The target is a thioesterase from Alphaproteobacteria.

Target sequence: MNDLKTQRVLEDYPSLTSTDIRFADLDRQGHVNNAVFATFSEVGRVAFMYDPERPLASEGRSFVIARLLIDFRAELFWPGTVDIGTGDVRVGRSSFTLAQGIFNDGRLVATTEATIVMVDRQTRRSTPLPSETLDVLQRLMLADTSDIHPHSMPQPKPSS

Starting minibinder sequence: MSITVEFTIKPLDDGDIVKVLVVIYLNDDDGTDPLGRYYAVVPVSELNDFFNEVVEEAKELLNQ

Predicted structure:
Amino acid sequence: MNDLKTQRVLEDYPSLTSTDIRFADLDRQGHVNNAVFATFSEVGRVAFMYDPERPLASEGRSFVIARLLIDFRAELFWPGTVDIGTGDVRVGRSSFTLAQGIFNDGRLVATTEATIVMVDRQTRRSTPLPSETLDVLQRLMLADTSDIHPHSMPQPKPSS
Amino acid sequence: MSITVEFTIKPLDDGDIVKVLVVIYLNDDDGTDPLGRYYAVVPVSELNDFFNEVVEEAKELLNQ
């Protein structure tokens, strides 16, 4: 019994950003158009990556996105606010992966993962993360992501 | 039950234009089923709008 799996709550994230649900974001039935969830994700990533108190950027370097995964769980309704939590879950040689939770009134409505690559601005080739960047990412790392899928129990995955 | 949209982005030429692989999955208690898979070529300046557009299309697949 009991694998009581828990999703992350907003307080689990080291970077928090809030934004309003806009009337213009709604479809004619009053639901938030899903077209804006990538925008919410971007707002949270920018706040995390460009926080002047915890600089990740390095001189002559920039960040590019290599992967974005968005998982929808619930609809949003106007009026209200969206709270976006962001933290890193994996750190590679030249890249890191951010995980996000998008919340409305404490309810998780979507999750994202984004893989960001540091590139040399001139050559546009990937470049290793500086030690200062690695130190910041290590401090902001989220707990193991294996628990964020309630039905992630091992099951055979035959070819479909 | 949820729907997942995954974008894999690779630069083309000088990096002002990217190739994006889009994969859409349905997740339920039985596992993960693919719903769609395609490539697009998108200017970097339009990338966020493209993400939002695909996400809207994916929701429509779920509501069918």
């Amino acid at each position: 019994m009991n694998d009581l799996k828990t999703q992350r709550v907003l307080e689990d994230y080291p970077s928090l950003t809030s934004t309003d649900i806009r009337f213009a974001d709604l479809d004619r039935q009053g639901h938030v158009n899903n077209a804006v969830f990538a925008t919410f994700s971007e707002v949270g990533r920018v706040a995390f990556m460009y926080d002047p108190e915890r600089p990740l950027a390095s001189e002559g370097r920039s960040f590019v996105i290599a992967r974005l995964l968005i998982d929808f769980r619930a609809e949003l309704f106007w009026p209200g606010t969206v709270d976006i939590g962001t933290g890193d879950v994996r750190v590679g040689r030249s890249s890191f992966t951010l995980a996000q939770g998008i919340f409305n009134d404490g309810r998780l409505v979507a999750t994202t993962e984004a893989t960001i690559v540091m590139v040399d601005r001139q050559t546009r080739r990937s470049t290793p993360l500086p030690s200062e960047t690695l130190d910041v990412l290590q401090r902001l790392m989220l707990a193991d992501t294996s628990d964020i899928h309630p039905h992630s129990m091992p099951q055979p995955k035959p070819s479909s | 039950m949820s729907i997942t949209v995954e974008f894999t982005i690779k630069p083309l030429d000088d990096g002002d234009i990217v190739k994006v692989l889009v994969v859409i999955y349905l997740n339920d208690d039985d596992g993960t089923d693919p719903l769609g898979r395609y490539y697009a070529v998108v200017p970097v300046s339009e990338l966020n709008d493209f993400f939002n557009e695909v996400v809207e299309e994916a929701k429509e697949l779920l509501n069918q």

Every structure and binding effect described here is a computed prediction rather than a measurement.

## Trial 1: E6P and D29E

With E6P and D29E, is the binder predicted to hold onto the target as well as before? No, far less well, and no reliable bound structure emerges. In the starting design, E6 sits on the binder's first strand, making a salt bridge with target R67 and resting against target L69. Proline removes the charge and suits strands poorly, so it is a likelier culprit than the change at binder D29, a loop residue without lasting target contact.

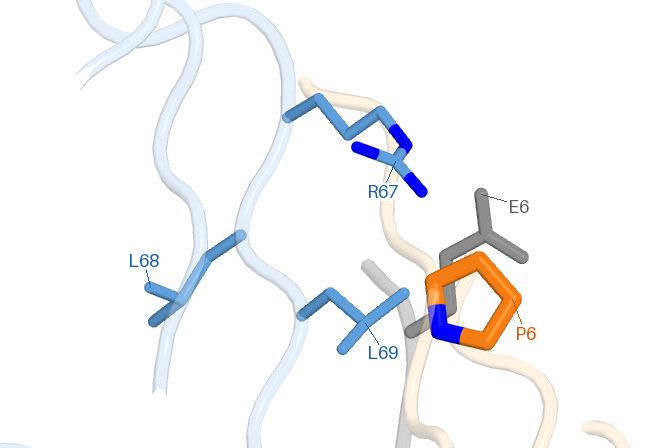
E6P, overlaid on the earlier design's pose near target R67 and L69, with the old side chain gray, the new one orange and target residues blue. Throughout, dashed lines are the polar contacts of just the one model drawn; a bond that most other predictions lack is treated as absent in the text.

## Trial 2: E6R and I9E

Do E6R and I9E hurt predicted binding? Yes, severely, and the binder's placement is again uncertain. Arginine brings a positive charge toward target R67, while glutamate replaces a hydrophobic side chain that lay against target I65, A66 and R67. Either could be responsible.

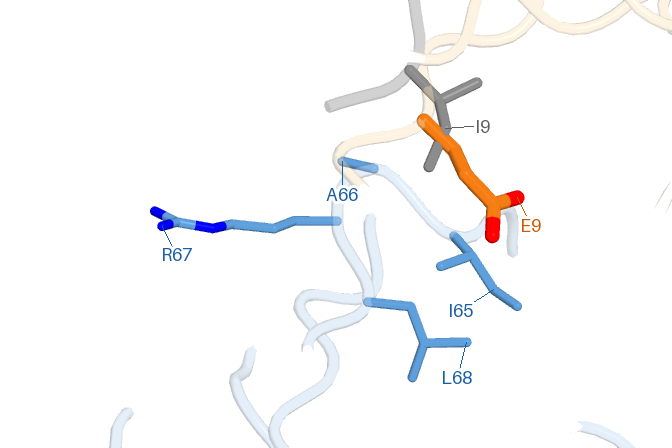
I9E beside target I65, A66, R67 and L68.

## Trial 3: I3R and E6D

What verdict would you give I3R with E6D? Very unfavourable: predicted binding falls steeply, leaving no trustworthy pose. Binder I3 lay against the ring of target F72, a contact that arginine may suit less well. Aspartate keeps the charge at position 6 but, being one carbon shorter, may struggle to reach target R67.

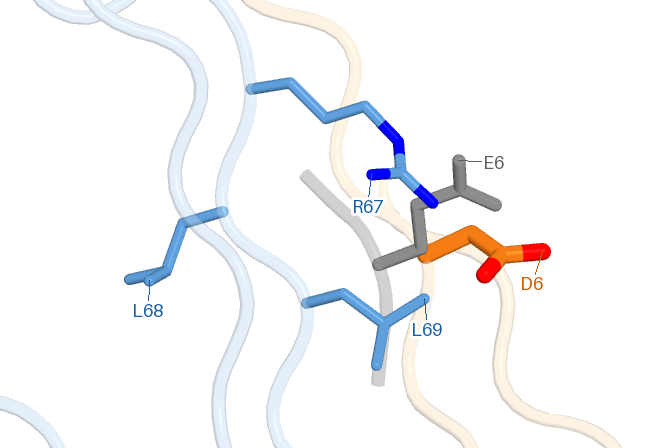
E6D, overlaid on the earlier design's pose near target R67 and L69.

## Trial 4: I9F and D16E

Assume I9F and D16E are introduced. Is binding predicted to drop? Yes. Binder F9 keeps isoleucine's contacts and reaches target L68 too, while the loop residue at 16 gives up a faint contact with target R124. The binder shifts, however: its F51 leaves target L68 and its N48 loses a hydrogen bond to target T39. The ring may be too bulky for the original fit.

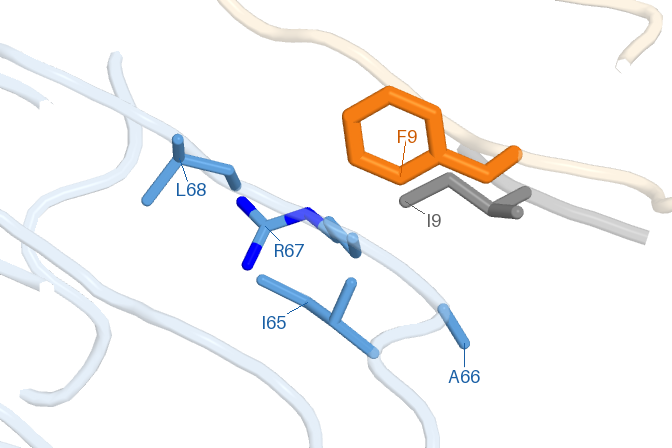
I9F beside target I65, A66, R67 and L68.

## Trial 5: S2T and N52K

Does the S2T and N52K variant grip as well as before? Yes, about as well in the prediction, so the starting design stays. On the binder's helix, K52 keeps asparagine's contact with target A35 and its hydrogen bond to the T39 side chain, but drops those to the target backbone. Binder T2 loses serine's hydrogen bond to target D71. These bonds appear dispensable here.

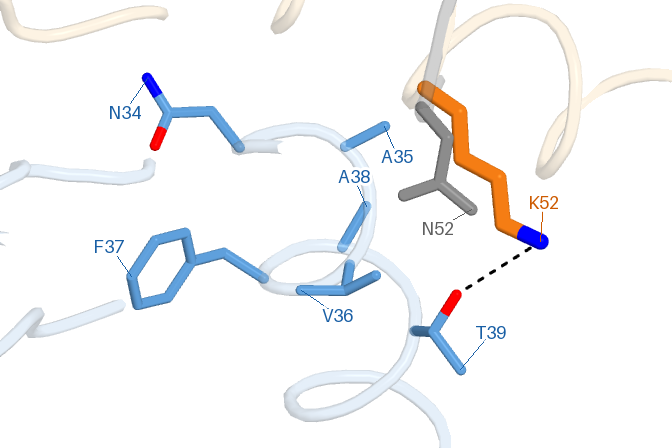
N52K beside target A35, A38 and T39.

## Trial 6: V5I and I9F

Do V5I and I9F weaken modelled binding? Yes, greatly. Binder I5 keeps its backbone pairing with target I70 and adds contact with F72. Binder F9 again reaches target L68, but the pose moves and the side chain of binder F7 comes off L68. Both I9F variants shift and displace another residue from L68, which suggests crowding.

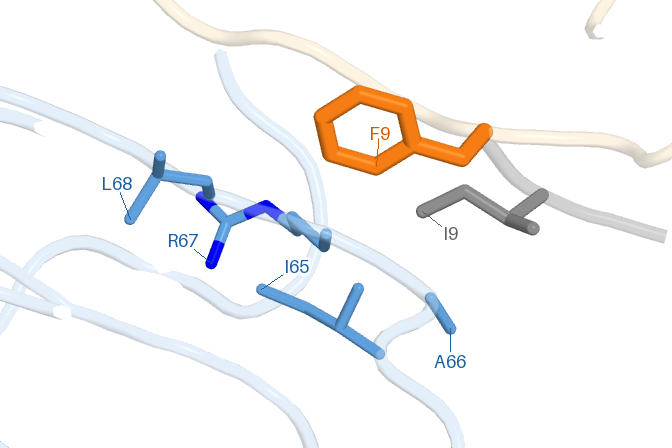
I9F with target I65, A66, R67 and L68 around it.

## Trial 7: E6M and F7L

How would you judge E6M with F7L? Strongly unfavourable for predicted binding, with no dependable placement on the target. Methionine cannot form the salt bridge to target R67, and leucine offers target L68 less surface than binder F7 did. Both changes fall in the middle of the pairing strand, and their effects cannot be separated.

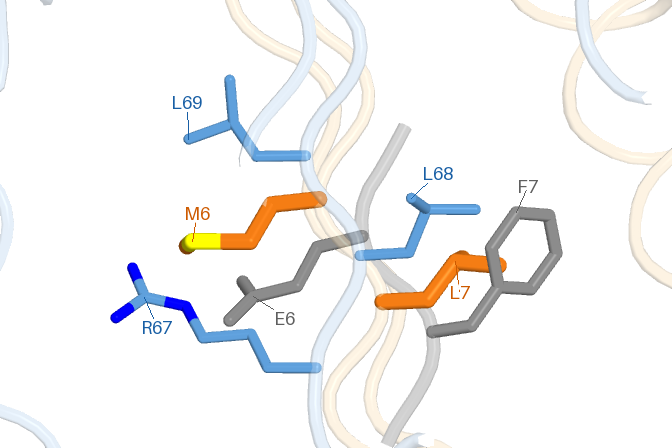
E6M and F7L near target R67, L68 and L69.

## Trial 8: V55L and K59Q

Suppose V55L and K59Q are made in the binder's helix. Is binding expected to fall? No, it is predicted to rise, and this becomes the best design so far. Valine touched target N34 and F72, whereas the longer leucine also reaches F37, A38 and I70, plausibly filling a hydrophobic space between the target's helix and strand. Binder Q59 trades a salt bridge with target E75 for a hydrogen bond to N34. Contacts also appear with target P154 and K157, so the gain may have several sources.

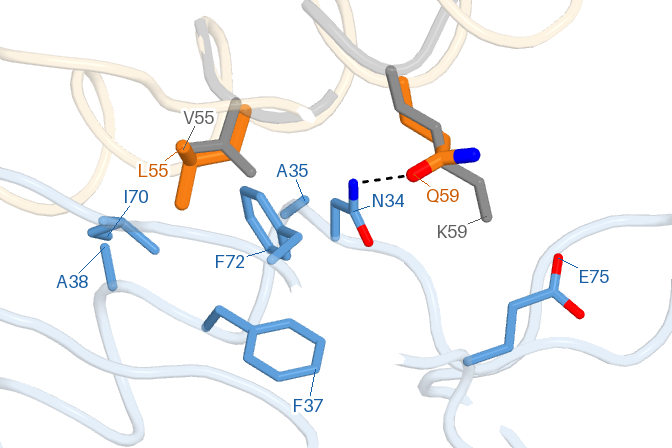
V55L and K59Q among target N34, F37, A38, I70, F72 and E75.

## Trial 9: I3L and T4S

With I3L and T4S added, does the binder hold on as well? Yes, and it is predicted to do even better, so both mutations are carried forward. Binder L3 keeps the backbone pairing and side-chain contact with target F72. Binder S4 still hydrogen bonds to target D71, though it lacks threonine's contacts with L69 and P154. The contacts do not explain the gain.

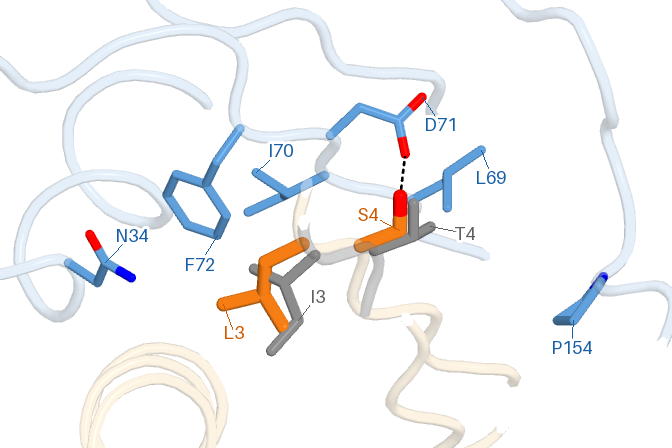
I3L and T4S near target L69, D71, F72 and P154.

## Trial 10: S4H and E6W

Do S4H and E6W harm predicted binding? Yes, badly. Binder H4 keeps the hydrogen bond to target D71 and also presses against it. Binder W6 lies on target R67 and L69, but the salt bridge is gone. Every variant lacking E6 has fared poorly, suggesting that both its charge and its length matter, although each carries a second mutation.

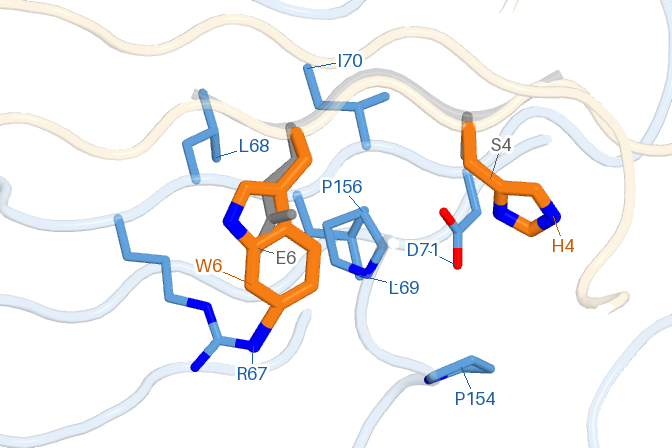
S4H and E6W along target R67, L69 and D71.

## Trial 11: F7L and D14V

What is your verdict on F7L with D14V? Very unfavourable, as computed binding drops sharply. Binder L7 still pairs with and touches target L68, but V14 loses the loop's backbone hydrogen bond to target R124. The binder shifts, taking its E6 off target L69 and its I9 off R67. The phenylalanine ring may help seat the strand, though the loop change could contribute.

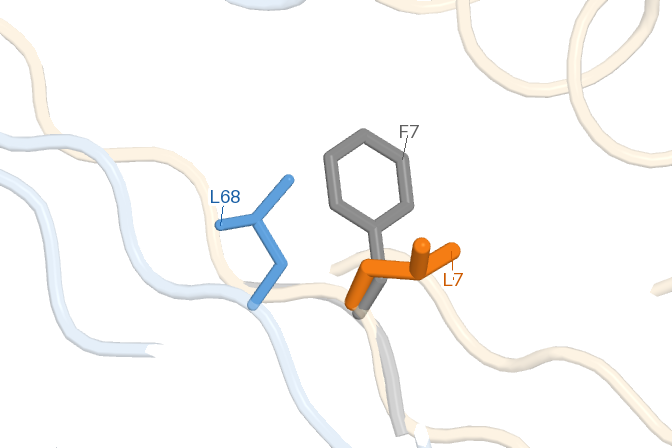
F7L beside target L68.

## Trial 12: F7Q and T32G

Assume F7Q and T32G are introduced. Does predicted binding drop? Yes, by a wide margin. The polar Q7 keeps only its backbone pairing with target L68. On the binder's third strand, glycine loses the backbone hydrogen bonds that T32 made to target Q155 and K157. With two separate attachments weakened, the pose moves and binder L3 slips off the side chain of target F72.

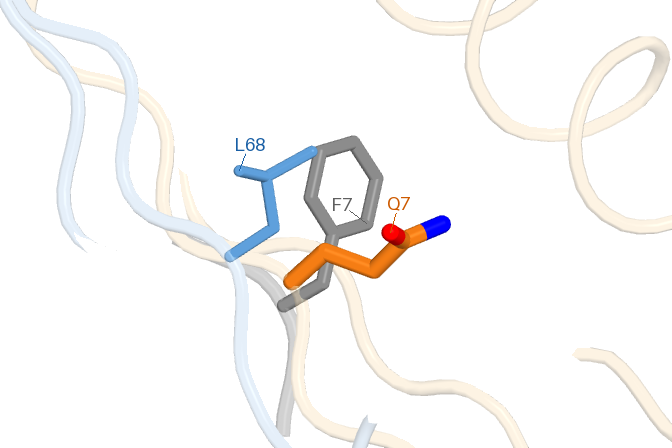
F7Q next to target L68.

## Trial 13: F7Y and E56D

Does the F7Y and E56D variant hold the target as well as before? No, it is predicted to hold less well. Binder Y7 keeps both kinds of contact with target L68, and position 56 only grazes target N33 and A35 with either side chain. The contacts offer no explanation, though tyrosine's hydroxyl may be unwelcome in hydrophobic surroundings.

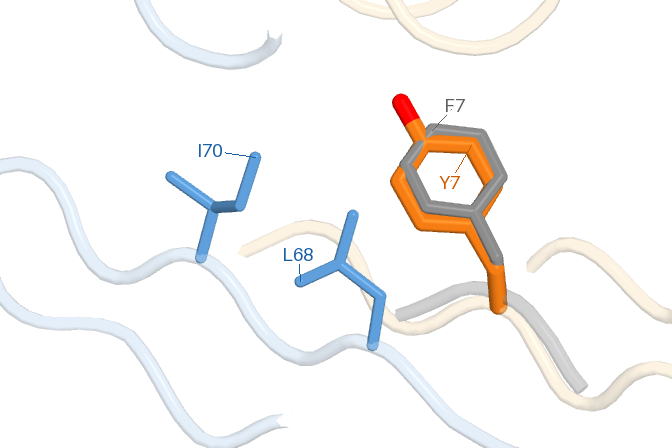
F7Y near target L68 and I70.

## Trial 14: S2T and N52K

Do S2T and N52K hurt binding when made on the best design so far? No, they are predicted to help, and both are kept. Binder K52 again sheds hydrogen bonds to the target backbone while keeping its contacts with A35 and T39, and binder L55 now touches target A35 instead of F37. This pair was neutral in trial 5. One possible difference is that binder S2 has already lost its bond to target D71, leaving threonine little to forfeit.

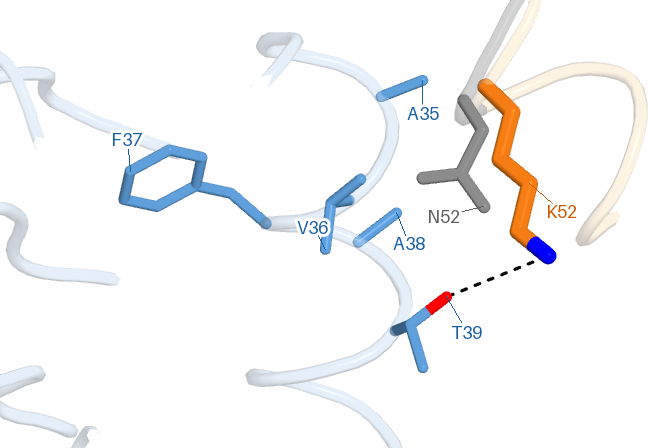
N52K alongside target A35, A38 and T39.

## Trial 15: T8D and D14G

How would you rate T8D with D14G? Neutral: predicted binding is flat, and neither mutation is kept. Binder position 8 only brushes target A66 before and after, so its side chain probably matters little. In the binder's loop, G14 turns a faint contact with target R124 into a backbone hydrogen bond, without evident benefit.

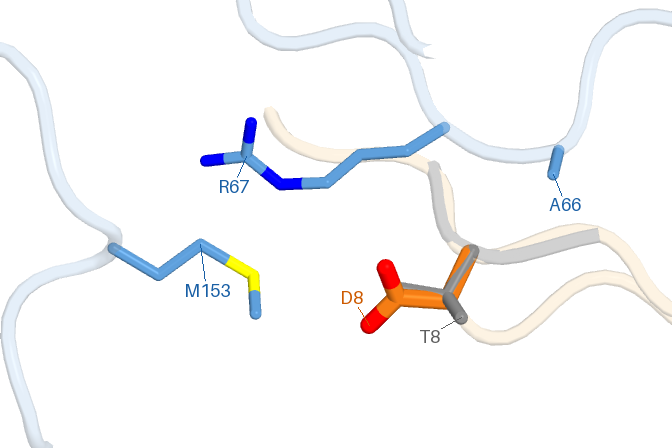
T8D near target A66, R67 and M153.

## Trial 16: D14G and E56K

Suppose D14G comes with E56K. Is binding predicted to drop? No, it stays level, and the best design so far is unchanged. Binder G14 again bonds to target R124, while binder D33 loses its salt bridge to target K157. Position 56 still only skims target N33 and A35. Its apparent tolerance of a charge reversal points toward F7Y as the problem in trial 13.

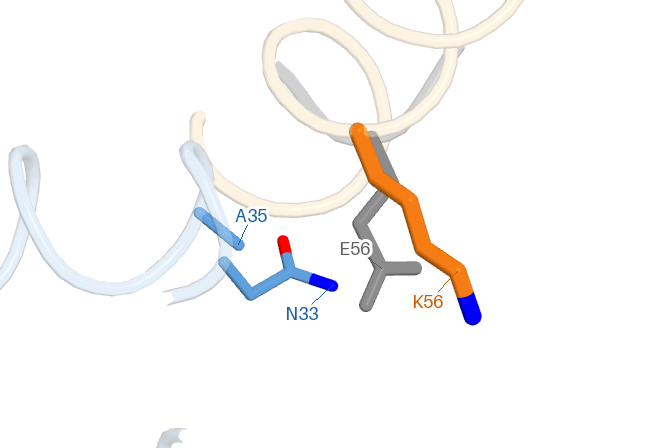
E56K near target N33 and A35.

## Trial 17: L3Y and F7Y

With L3Y and F7Y, does the binder hold on as well? No, its predicted hold weakens. Binder Y3 stays against target F72 and adds a hydrogen bond to N34, and Y7 keeps its contacts with target L68. Binder D33 loses its salt bridge, but that was tolerated in trial 16. The contacts leave the decline unexplained, though both F7Y variants now rank lower.

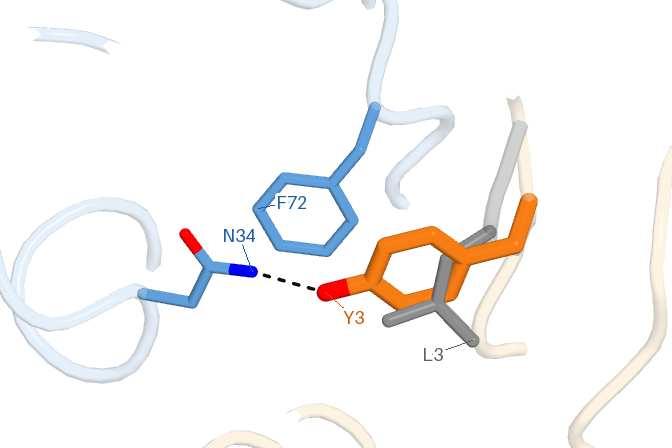
L3Y beside target N34 and F72.

## Trial 18: D33M and L55I

Do D33M and L55I hurt modelled binding? No, it is essentially unchanged, and neither is adopted. Binder M33 gives up the salt bridge with target K157, which again looks optional. Binder I55 keeps target N34, A35 and F72 but no longer reaches A38 or I70. Leucine's extra reach therefore seems inessential here and may not alone explain trial 8.

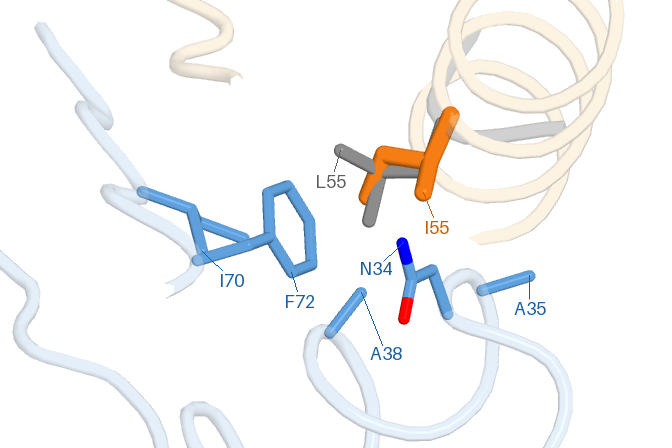
L55I among target N34, A35, A38, I70 and F72.

## What this target wants

The best design overall comes from trial 14 and carries S2T, I3L, T4S, N52K, V55L and K59Q. It is predicted to bind far better than the starting design, with a confidently modelled interface.

Final sequence: MTLSVEFTIKPLDDGDIVKVLVVIYLNDDDGTDPLGRYYAVVPVSELNDFFKEVLEEAQELLNQ

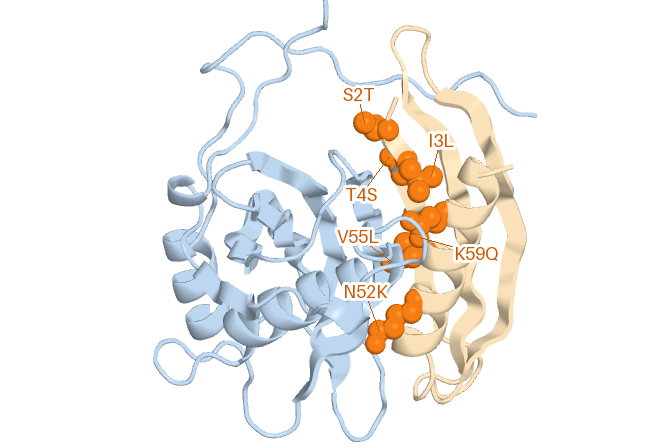
The whole final complex, with the target pale blue, the binder pale orange and side chains that differ from the start as orange spheres.

The predictions favor a binder strand whose positions 3, 5, 7 and 9 pair through the backbone with target F72, I70, L68 and A66. Along it they favor leucine at 3 against target F72, a small hydroxyl side chain at 4 for D71, glutamate at 6 for R67, phenylalanine at 7 on L68 and isoleucine at 9 against I65 and A66.

On the binder's helix, they favor F51 on target L68, lysine at 52 beside A35 and T39, leucine or isoleucine at 55 between N34 and F72, and glutamine at 59 hydrogen bonding to N34 and D27. Binder positions 8, 33 and 56 look more forgiving, and position 14 accepts glycine.

The predictions argue against replacing binder E6 or F7, even with close relatives, and against a bulky ring or negative charge at position 9. Since all mutations came in pairs, these preferences are inferences, strongest where several variants agree.